The target is the chi subunit of DNA polymerase III from Pseudomonadota.

Target sequence: MTQVDFYILDDKARINRYSLACRLTEKIYHQGRRVFIHTVSADEARHMERLLWTFRQGSFIPHGLLGSADATTTPVIIGSSGDAGEEQDVLINLAPEVPNFFSRFSRVAELIDREPEVKRSGRERFRFYRNRGYPMNTHNIDL

Starting antibody Fv, with VH and VL each numbered sequentially: VH: QVQLVQSGAEVKKPGASVKVSCKASGYTITDDDIHWVRQAPGQGLEWMGEIDPEYGTTNYNEKFKSRVTMTRDTSTSTVYMELSSLRSEDTAVYYCARLGFDPAKSLWGQGTTVTVSS VL: DIQMTQSPSSLSASVGDRVTITCRASQGINNMLAWYQQKPGKAPKLLIYSASKLQTGVPSRFSGSGSGTDFTFTISSLQPEDIATYYCQQLGSPPVTFGQGTKLEIK

Backbone model:
Amino acid sequence: MTQVDFYILDDKARINRYSLACRLTEKIYHQGRRVFIHTVSADEARHMERLLWTFRQGSFIPHGLLGSADATTTPVIIGSSGDAGEEQDVLINLAPEVPNFFSRFSRVAELIDREPEVKRSGRERFRFYRNRGYPMNTHNIDL
Amino acid sequence: QVQLVQSGAEVKKPGASVKVSCKASGYTITDDDIHWVRQAPGQGLEWMGEIDPEYGTTNYNEKFKSRVTMTRDTSTSTVYMELSSLRSEDTAVYYCARLGFDPAKSLWGQGTTVTVSS
Amino acid sequence: DIQMTQSPSSLSASVGDRVTITCRASQGINNMLAWYQQKPGKAPKLLIYSASKLQTGVPSRFSGSGSGTDFTFTISSLQPEDIATYYCQQLGSPPVTFGQGTKLEIK
């Protein structure tokens, strides 16, 4: 059953949900796992693709956009549609809604920062998983 | 100063109803769910249900579902819990609480004593 | 429903003592557990959330540990103002449930 992890940035945190996504992706990649990053738009997906190159000096995580990247050589895939290709390992959700394909993933990381709309949609996503009985963790991040 | 402020104590007869208010001060009531928890004299804490104040959607403990109604008025930053068909065993302190989504933001009202006696 | 079982139901300790209270969930709840302090006539006050995170403004003598089904709450050096009833609470699955409470007295 899908494991759901909520990552809630403190209001005083110096980073946002995009920087947090990069840090989580790096950690998960070094554990030998695959990551699918779900974004609300193509523009956001391109932002994440660019940010993964630059967020930390010396970080070289193979990544690419869904449909462009060769999944056999690319462990981190970024998408913005209702499709995750054949990805099933770890979903990082940056979109306001829970994607319809979430349940085929072993783990979902839900990222919440101080932006009011992100907090509001994050509350709805939290209730979505809790009320359906998914196993959950909460992580309060104060970086 | 962030707080939840509840209405005053109530004395009721069996069969009556009680409506307890819970007003948010220093934050926006729609920022998180509001839960209602009661505590009978000398007893532990018992969850009654929750309301999302933004949409008015509720989730009630099955034990109270037939007798409890939770509502809100976002214009006054207030939620309400109404318990009908009161019995003597409903004598308790009733708390509203911000619980759940962000556990670091947990906040409790001061409590409202409801006494049900003939 | 997830039953939360606290142990002991009451205890008496001296100022300066180390106090330990345990809480067991009937099903796995990962880290979705909080510890509350309730003083007579007052609302519960959050001390520990996510099993081990100390709430802002809570003294460092309070701590929590555990994950899954077995959780521990500790007061490293008991103070007179720690007279209270302590509750664990799970938020991982509705309905929200509390332990039955542990009444702590100073002797």

All structures and binding outcomes here come from a prediction model, and none has been measured in an assay.

What happens when VH Phe101, in CDR-H3, changes to Leu? Predicted binding is stronger. Phe lies against the target's Ile112, Gly122, Arg123 and Phe126. Leu keeps Arg123 and Phe126, trades the others for Ile8, and forms a backbone hydrogen bond to the target's Asn140. VL Ser50 also gains a hydrogen bond to the target's Thr138, although VH Asp102 comes near the like charge of the target's Asp11. A smaller, branched side chain may settle more easily into this largely nonpolar site between helix and strands. This design becomes the template, the basis for further substitutions.

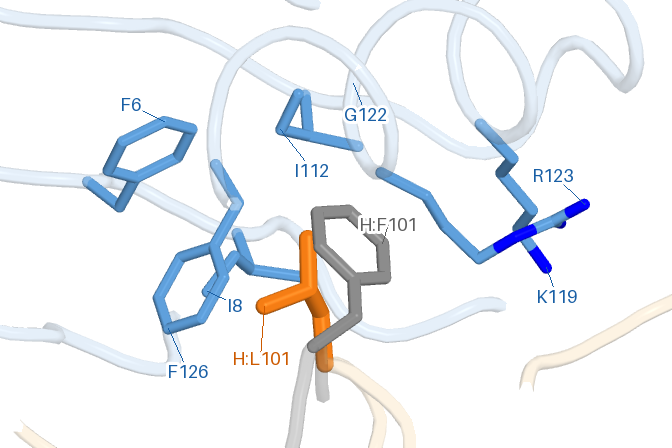
VH Phe101 to Leu, with the old side chain gray, the new one orange, and target residues including Ile8, Ile112, Arg123 and Phe126 blue. Throughout, dashed lines are the polar contacts of just the one model drawn; the text follows the consensus of the predictions, so the two can differ.

How does the design respond to changing VL Met32, in CDR-L1, to Glu? The calculation strongly disfavors it. Met rests against the target's Phe126, Met136, Asn137 and Thr138, whereas with Glu the model cannot place the antibody reliably. The likely cost is putting a charge, which needs water or a partner, where a nonpolar chain covered aromatic and sulfur-containing groups. Met stays.

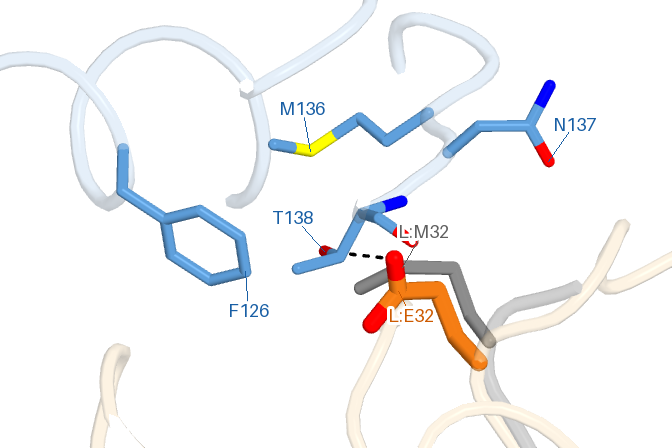
VL Met32 to Glu, with the target's Phe126, Met136, Asn137 and Thr138.

Next door, what does VL Asn31 to Leu do? Predicted affinity decreases sharply. Leu retains the packing and the backbone hydrogen bond that Asn makes with the target's Asn137, but loses the hydrogen bond to the backbone of the target's Thr138. VL Asn30 also stops packing against the target's Met136. The two side chains are similar in size, so the amide's ability to bond with this strand probably matters. The template keeps Asn.

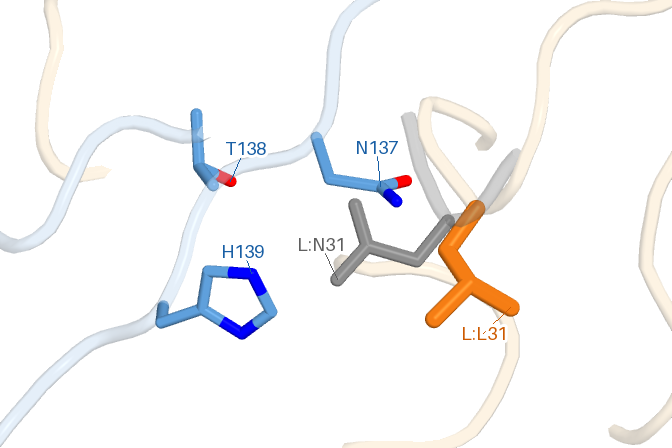
VL Asn31 to Leu, beside the target's Asn137, Thr138 and His139.

How does VH Leu101 to Tyr compare with the template? Predicted binding is weaker. Tyr still touches the target's Ile8, Arg123 and Phe126, adds Gly122, and hydrogen-bonds to the backbone of Lys119, while the backbone bond to Asn140 disappears. New contacts elsewhere, including a salt bridge from VH Glu54 to the target's Arg123, are not enough to compensate. As with Phe, a rigid ring seems to fit less comfortably than Leu, which is retained.

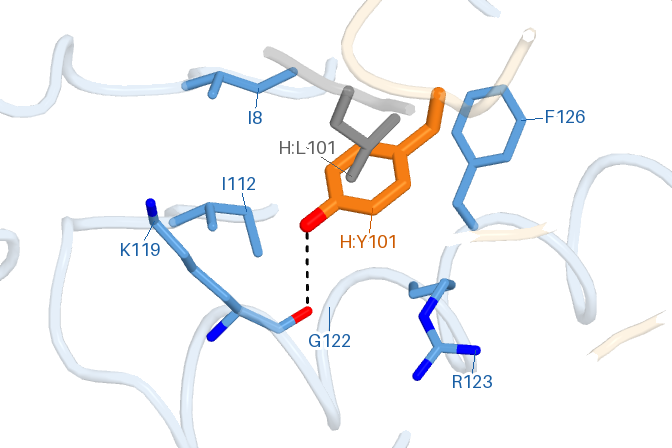
VH Leu101 to Tyr, among the target's Ile8, Lys119, Gly122, Arg123 and Phe126.

What about VH Ile29 to Leu, in CDR-H1? The predicted effect is about neutral. Neither residue makes lasting contact with the target, and VH Tyr55 gains packing against the target's Arg120 without evident benefit. Exchanging nonpolar isomers away from the binding surface presumably disturbs little. The template is unchanged.

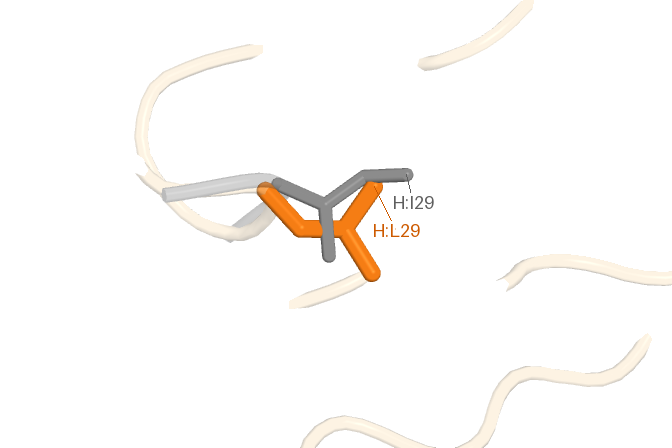
VH Ile29 to Leu, with no target residue near enough to draw.

What comes of changing VH Leu101 to Trp? This is predicted to be very harmful. Trp keeps Leu's packing against the target's Ile8, Arg123 and Phe126 and also reaches Ile112 and Lys119. However, the backbone bond to Asn140 goes, as does the bond between VL Ser50 and the target's Thr138. The bulky ring may shift the antibody out of its preferred seat. All three aromatics trail Leu here, so touching more of the target need not mean fitting it better. Leu remains.

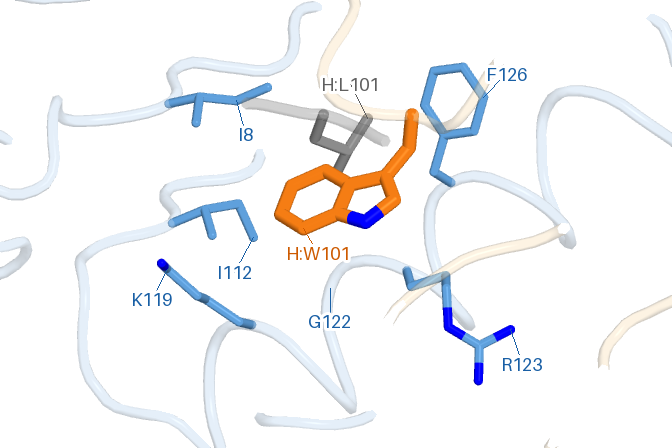
VH Leu101 to Trp, with the target's Ile8, Ile112, Lys119, Arg123 and Phe126.

What is the effect of VH Asp33 to Glu, in CDR-H1? Predicted binding is much weaker. Asp forms salt bridges with Arg123 and Arg127, a turn apart on a target helix, while the Glu design yields no dependable model of the complex. Since the charge is the same, the extra methylene probably misplaces the carboxylate. The substitution is dropped.

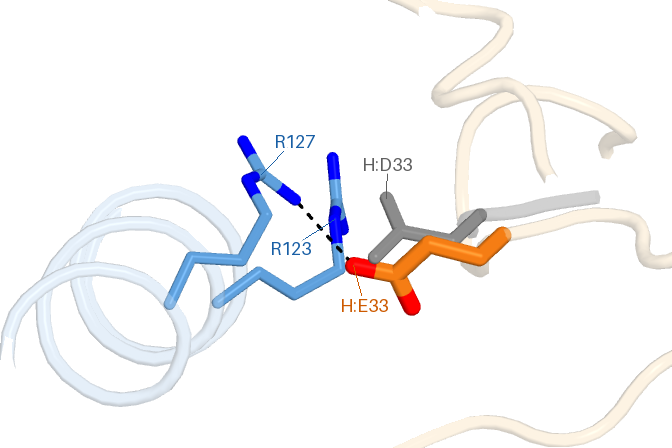
VH Asp33 to Glu, facing the target's Arg123 and Arg127.

In the same loop, how does VH Asp31 to Trp fare? The predicted effect is strongly negative. Asp31 hydrogen-bonds through its backbone to the target's Arg123, and with Trp the antibody's position becomes uncertain. Trp has the same backbone groups, so that contact alone does not explain the result. Crowding against the helix and the loss of a negative charge near the target's basic residues are both plausible causes. Asp is kept.

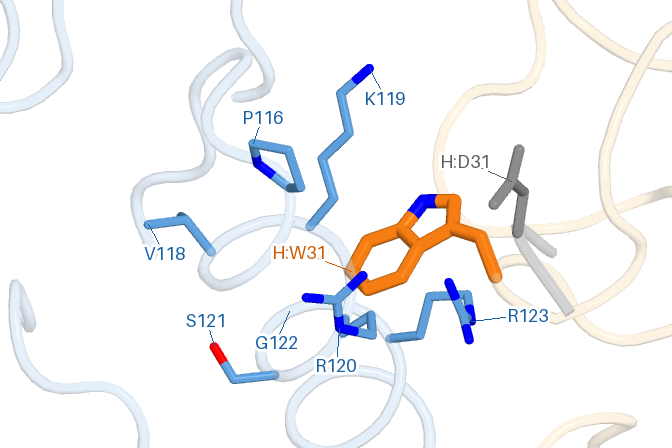
VH Asp31 to Trp, laid onto the earlier design's pose, near the target's Lys119, Arg120 and Arg123.

Does VH Asn59 to Ser, in CDR-H2, make a difference? It is predicted to be harmless, with no clear gain either. Both residues only graze the target's Arg130 and Asn131, which suggests that either small polar side chain serves at this edge of the interface. The template retains Asn.

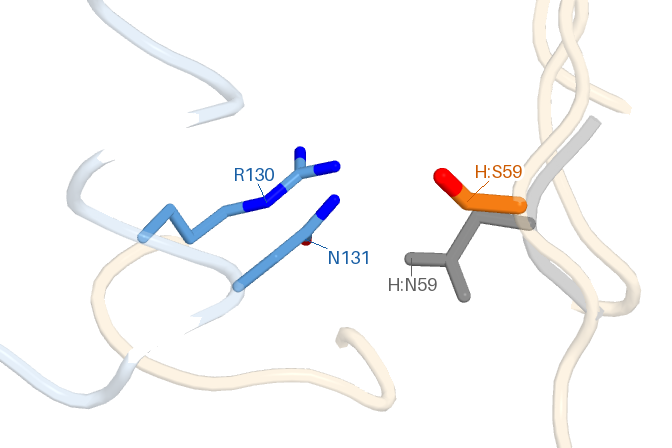
VH Asn59 to Ser, near the target's Arg130 and Asn131.

And VH Tyr55 to Lys, also in CDR-H2? Predicted affinity increases. In the template, Tyr lies against the target's Glu124 and hydrogen-bonds to it, and Lys replaces this with a salt bridge. Glu124 is an acidic spot on an arginine-rich helix, close to the antibody's own acidic VH Asp52, so a positive charge probably suits this location. The design with Leu101 and Lys55 becomes the template.

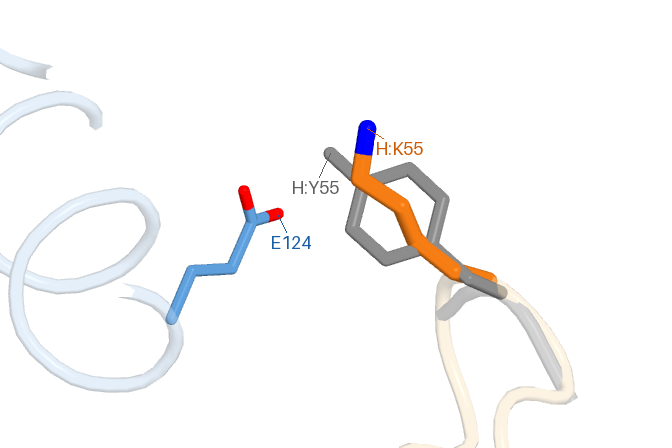
VH Tyr55 to Lys, next to the target's Glu124.

What follows from VH Pro103 to Gly, in CDR-H3? The design is heavily disfavored by the calculation. Pro sits against the target's Asn140, and Gly keeps no stable contact. The loop's other contacts rearrange: VH Asp102 gains interactions with the target's Thr138 and Asn140, but VH Leu101 loses its backbone bond to Asn140 and VH Lys105 its salt bridge to the target's Asp11. Proline restricts a backbone while glycine frees it, so the ring may hold this loop in shape. Pro stays.

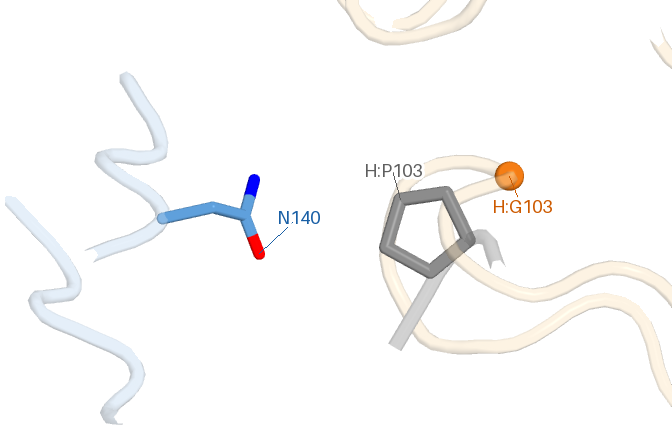
VH Pro103 to Gly, beside the target's Asn140.

What does VH Asp33 to Glu do now that the template carries Lys55? Predicted affinity again falls steeply. This time the contacts can be compared: Glu keeps the packing and salt bridge with the target's Arg127 but loses the bridge to Arg123. CDR-H3 shifts too, with Leu101 and Pro103 letting go of the target's Asn140. This supports the idea that Asp has the length needed to engage both arginines, and it is retained.

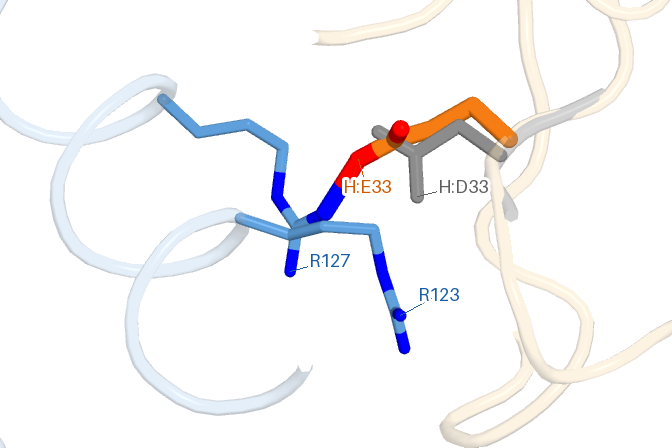
VH Asp33 to Glu in the Lys55 template, with the target's Arg123 and Arg127.

How is the design affected by VH Glu50 to Ile, in CDR-H2? Predicted binding weakens greatly. Glu makes a salt bridge with the target's Arg130, which Ile merely brushes, and VH Leu101 also loses its backbone bond to the target's Asn140. A nonpolar side chain cannot balance the arginine's charge, which probably accounts for much of the loss. The template keeps Glu.

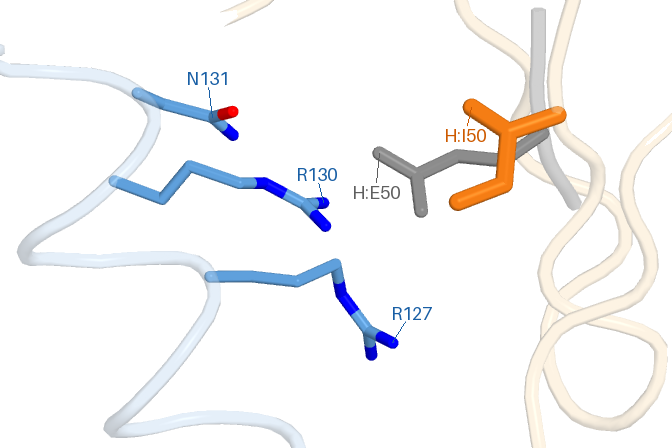
VH Glu50 to Ile, near the target's Arg127, Arg130 and Asn131.

What happens with VH Asp32 to His, in CDR-H1? The substitution is predicted to be helpful. Both residues make only glancing contact with the target's Arg123, so direct contacts do not explain the gain. Elsewhere, VH Lys55 adds packing against the target's Glu124, VH Leu101 reaches the target's Phe6 and Gly122, and VH Asp102 no longer sits close to the target's Asp11. VH Leu101 and Pro103 lose their contacts with the target's Asn140, so these appear dispensable. His may act indirectly, by adjusting how the loops sit. It is carried into the template.

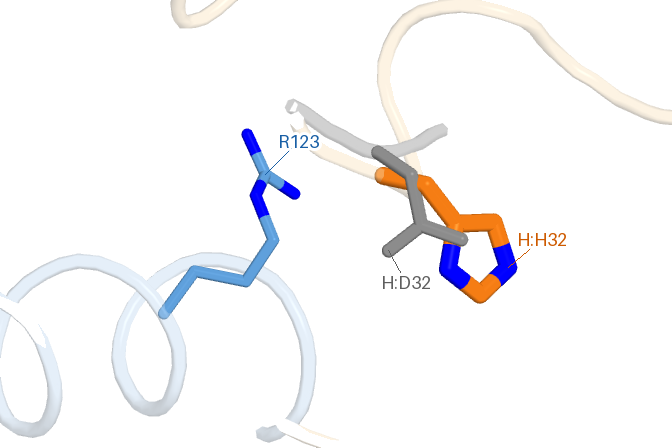
VH Asp32 to His, with the target's Arg123.

What is the result of VH Gly100 to Arg, in CDR-H3? The calculation disfavors it by a wide margin. Gly lightly touches the target's Phe126, whereas Arg lies against the target's Arg123. Despite new polar contacts elsewhere, VH Leu101 loses the target's Phe6 and Gly122, and VH Glu54 stops packing against the target's Arg120. A long, positive side chain beside another arginine may bring both repulsion and crowding. Gly remains.

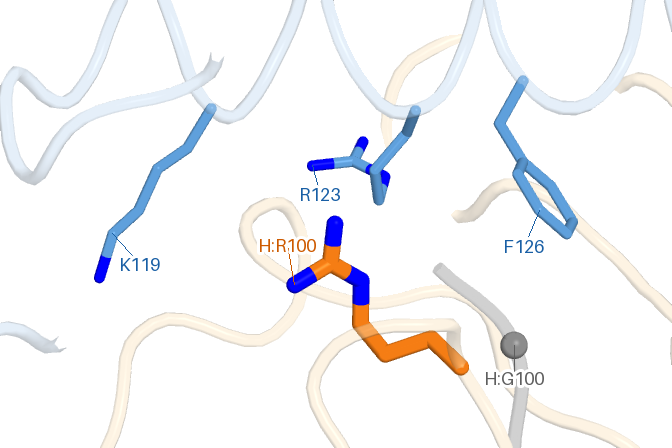
VH Gly100 to Arg, among the target's Lys119, Arg123 and Phe126.

The best design overall combines VH Asp32 to His, Tyr55 to Lys and Phe101 to Leu, with VL unchanged. Its interface is modelled with confidence, and its predicted binding is much stronger than that of the starting antibody.

Its sequence: VH: QVQLVQSGAEVKKPGASVKVSCKASGYTITDHDIHWVRQAPGQGLEWMGEIDPEKGTTNYNEKFKSRVTMTRDTSTSTVYMELSSLRSEDTAVYYCARLGLDPAKSLWGQGTTVTVSS VL: DIQMTQSPSSLSASVGDRVTITCRASQGINNMLAWYQQKPGKAPKLLIYSASKLQTGVPSRFSGSGSGTDFTFTISSLQPEDIATYYCQQLGSPPVTFGQGTKLEIK

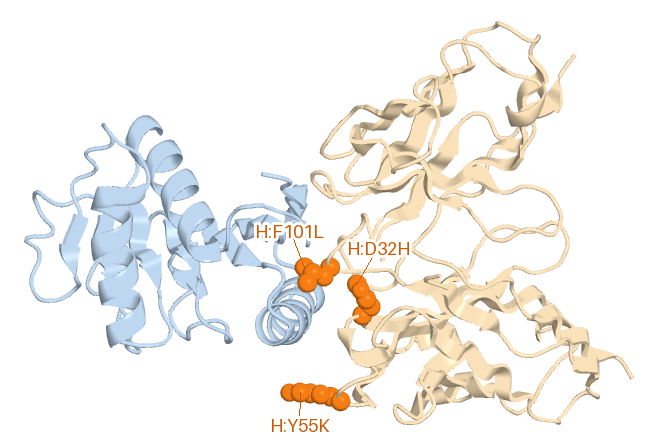
The whole final complex, with the target pale blue, the antibody pale orange, and the side chains that differ from the start as orange spheres.

So what does this target want from a binder? Along its helix, the predictions favor precisely placed charges: a short Asp at VH 33 for the target's Arg123 and Arg127, Glu at VH 50 for Arg130, and Lys at VH 55 for Glu124. VH Asp52 and Glu54 also pair with the helix's arginines, though neither was varied. At the nonpolar site around the target's Phe6, Ile8 and Phe126, the predictions favor Leu at VH 101, with Gly100 and Pro103 preserved in its loop. Along the target's strand from Met136 to Thr138, they favor a hydrogen-bonding Asn at VL 31 and a nonpolar Met at VL 32. His is preferred to Asp at VH 32, probably for indirect reasons, while VH 29 and 59 tolerate the conservative changes tried.

The calculations argue against aromatic rings at VH 101, Trp at VH 31, Arg at VH 100, a longer acid at VH 33 and a flexible Gly at VH 103. They also disfavor a negative charge at VL 32, and nonpolar replacements for the polar partners at VH 50 and VL 31.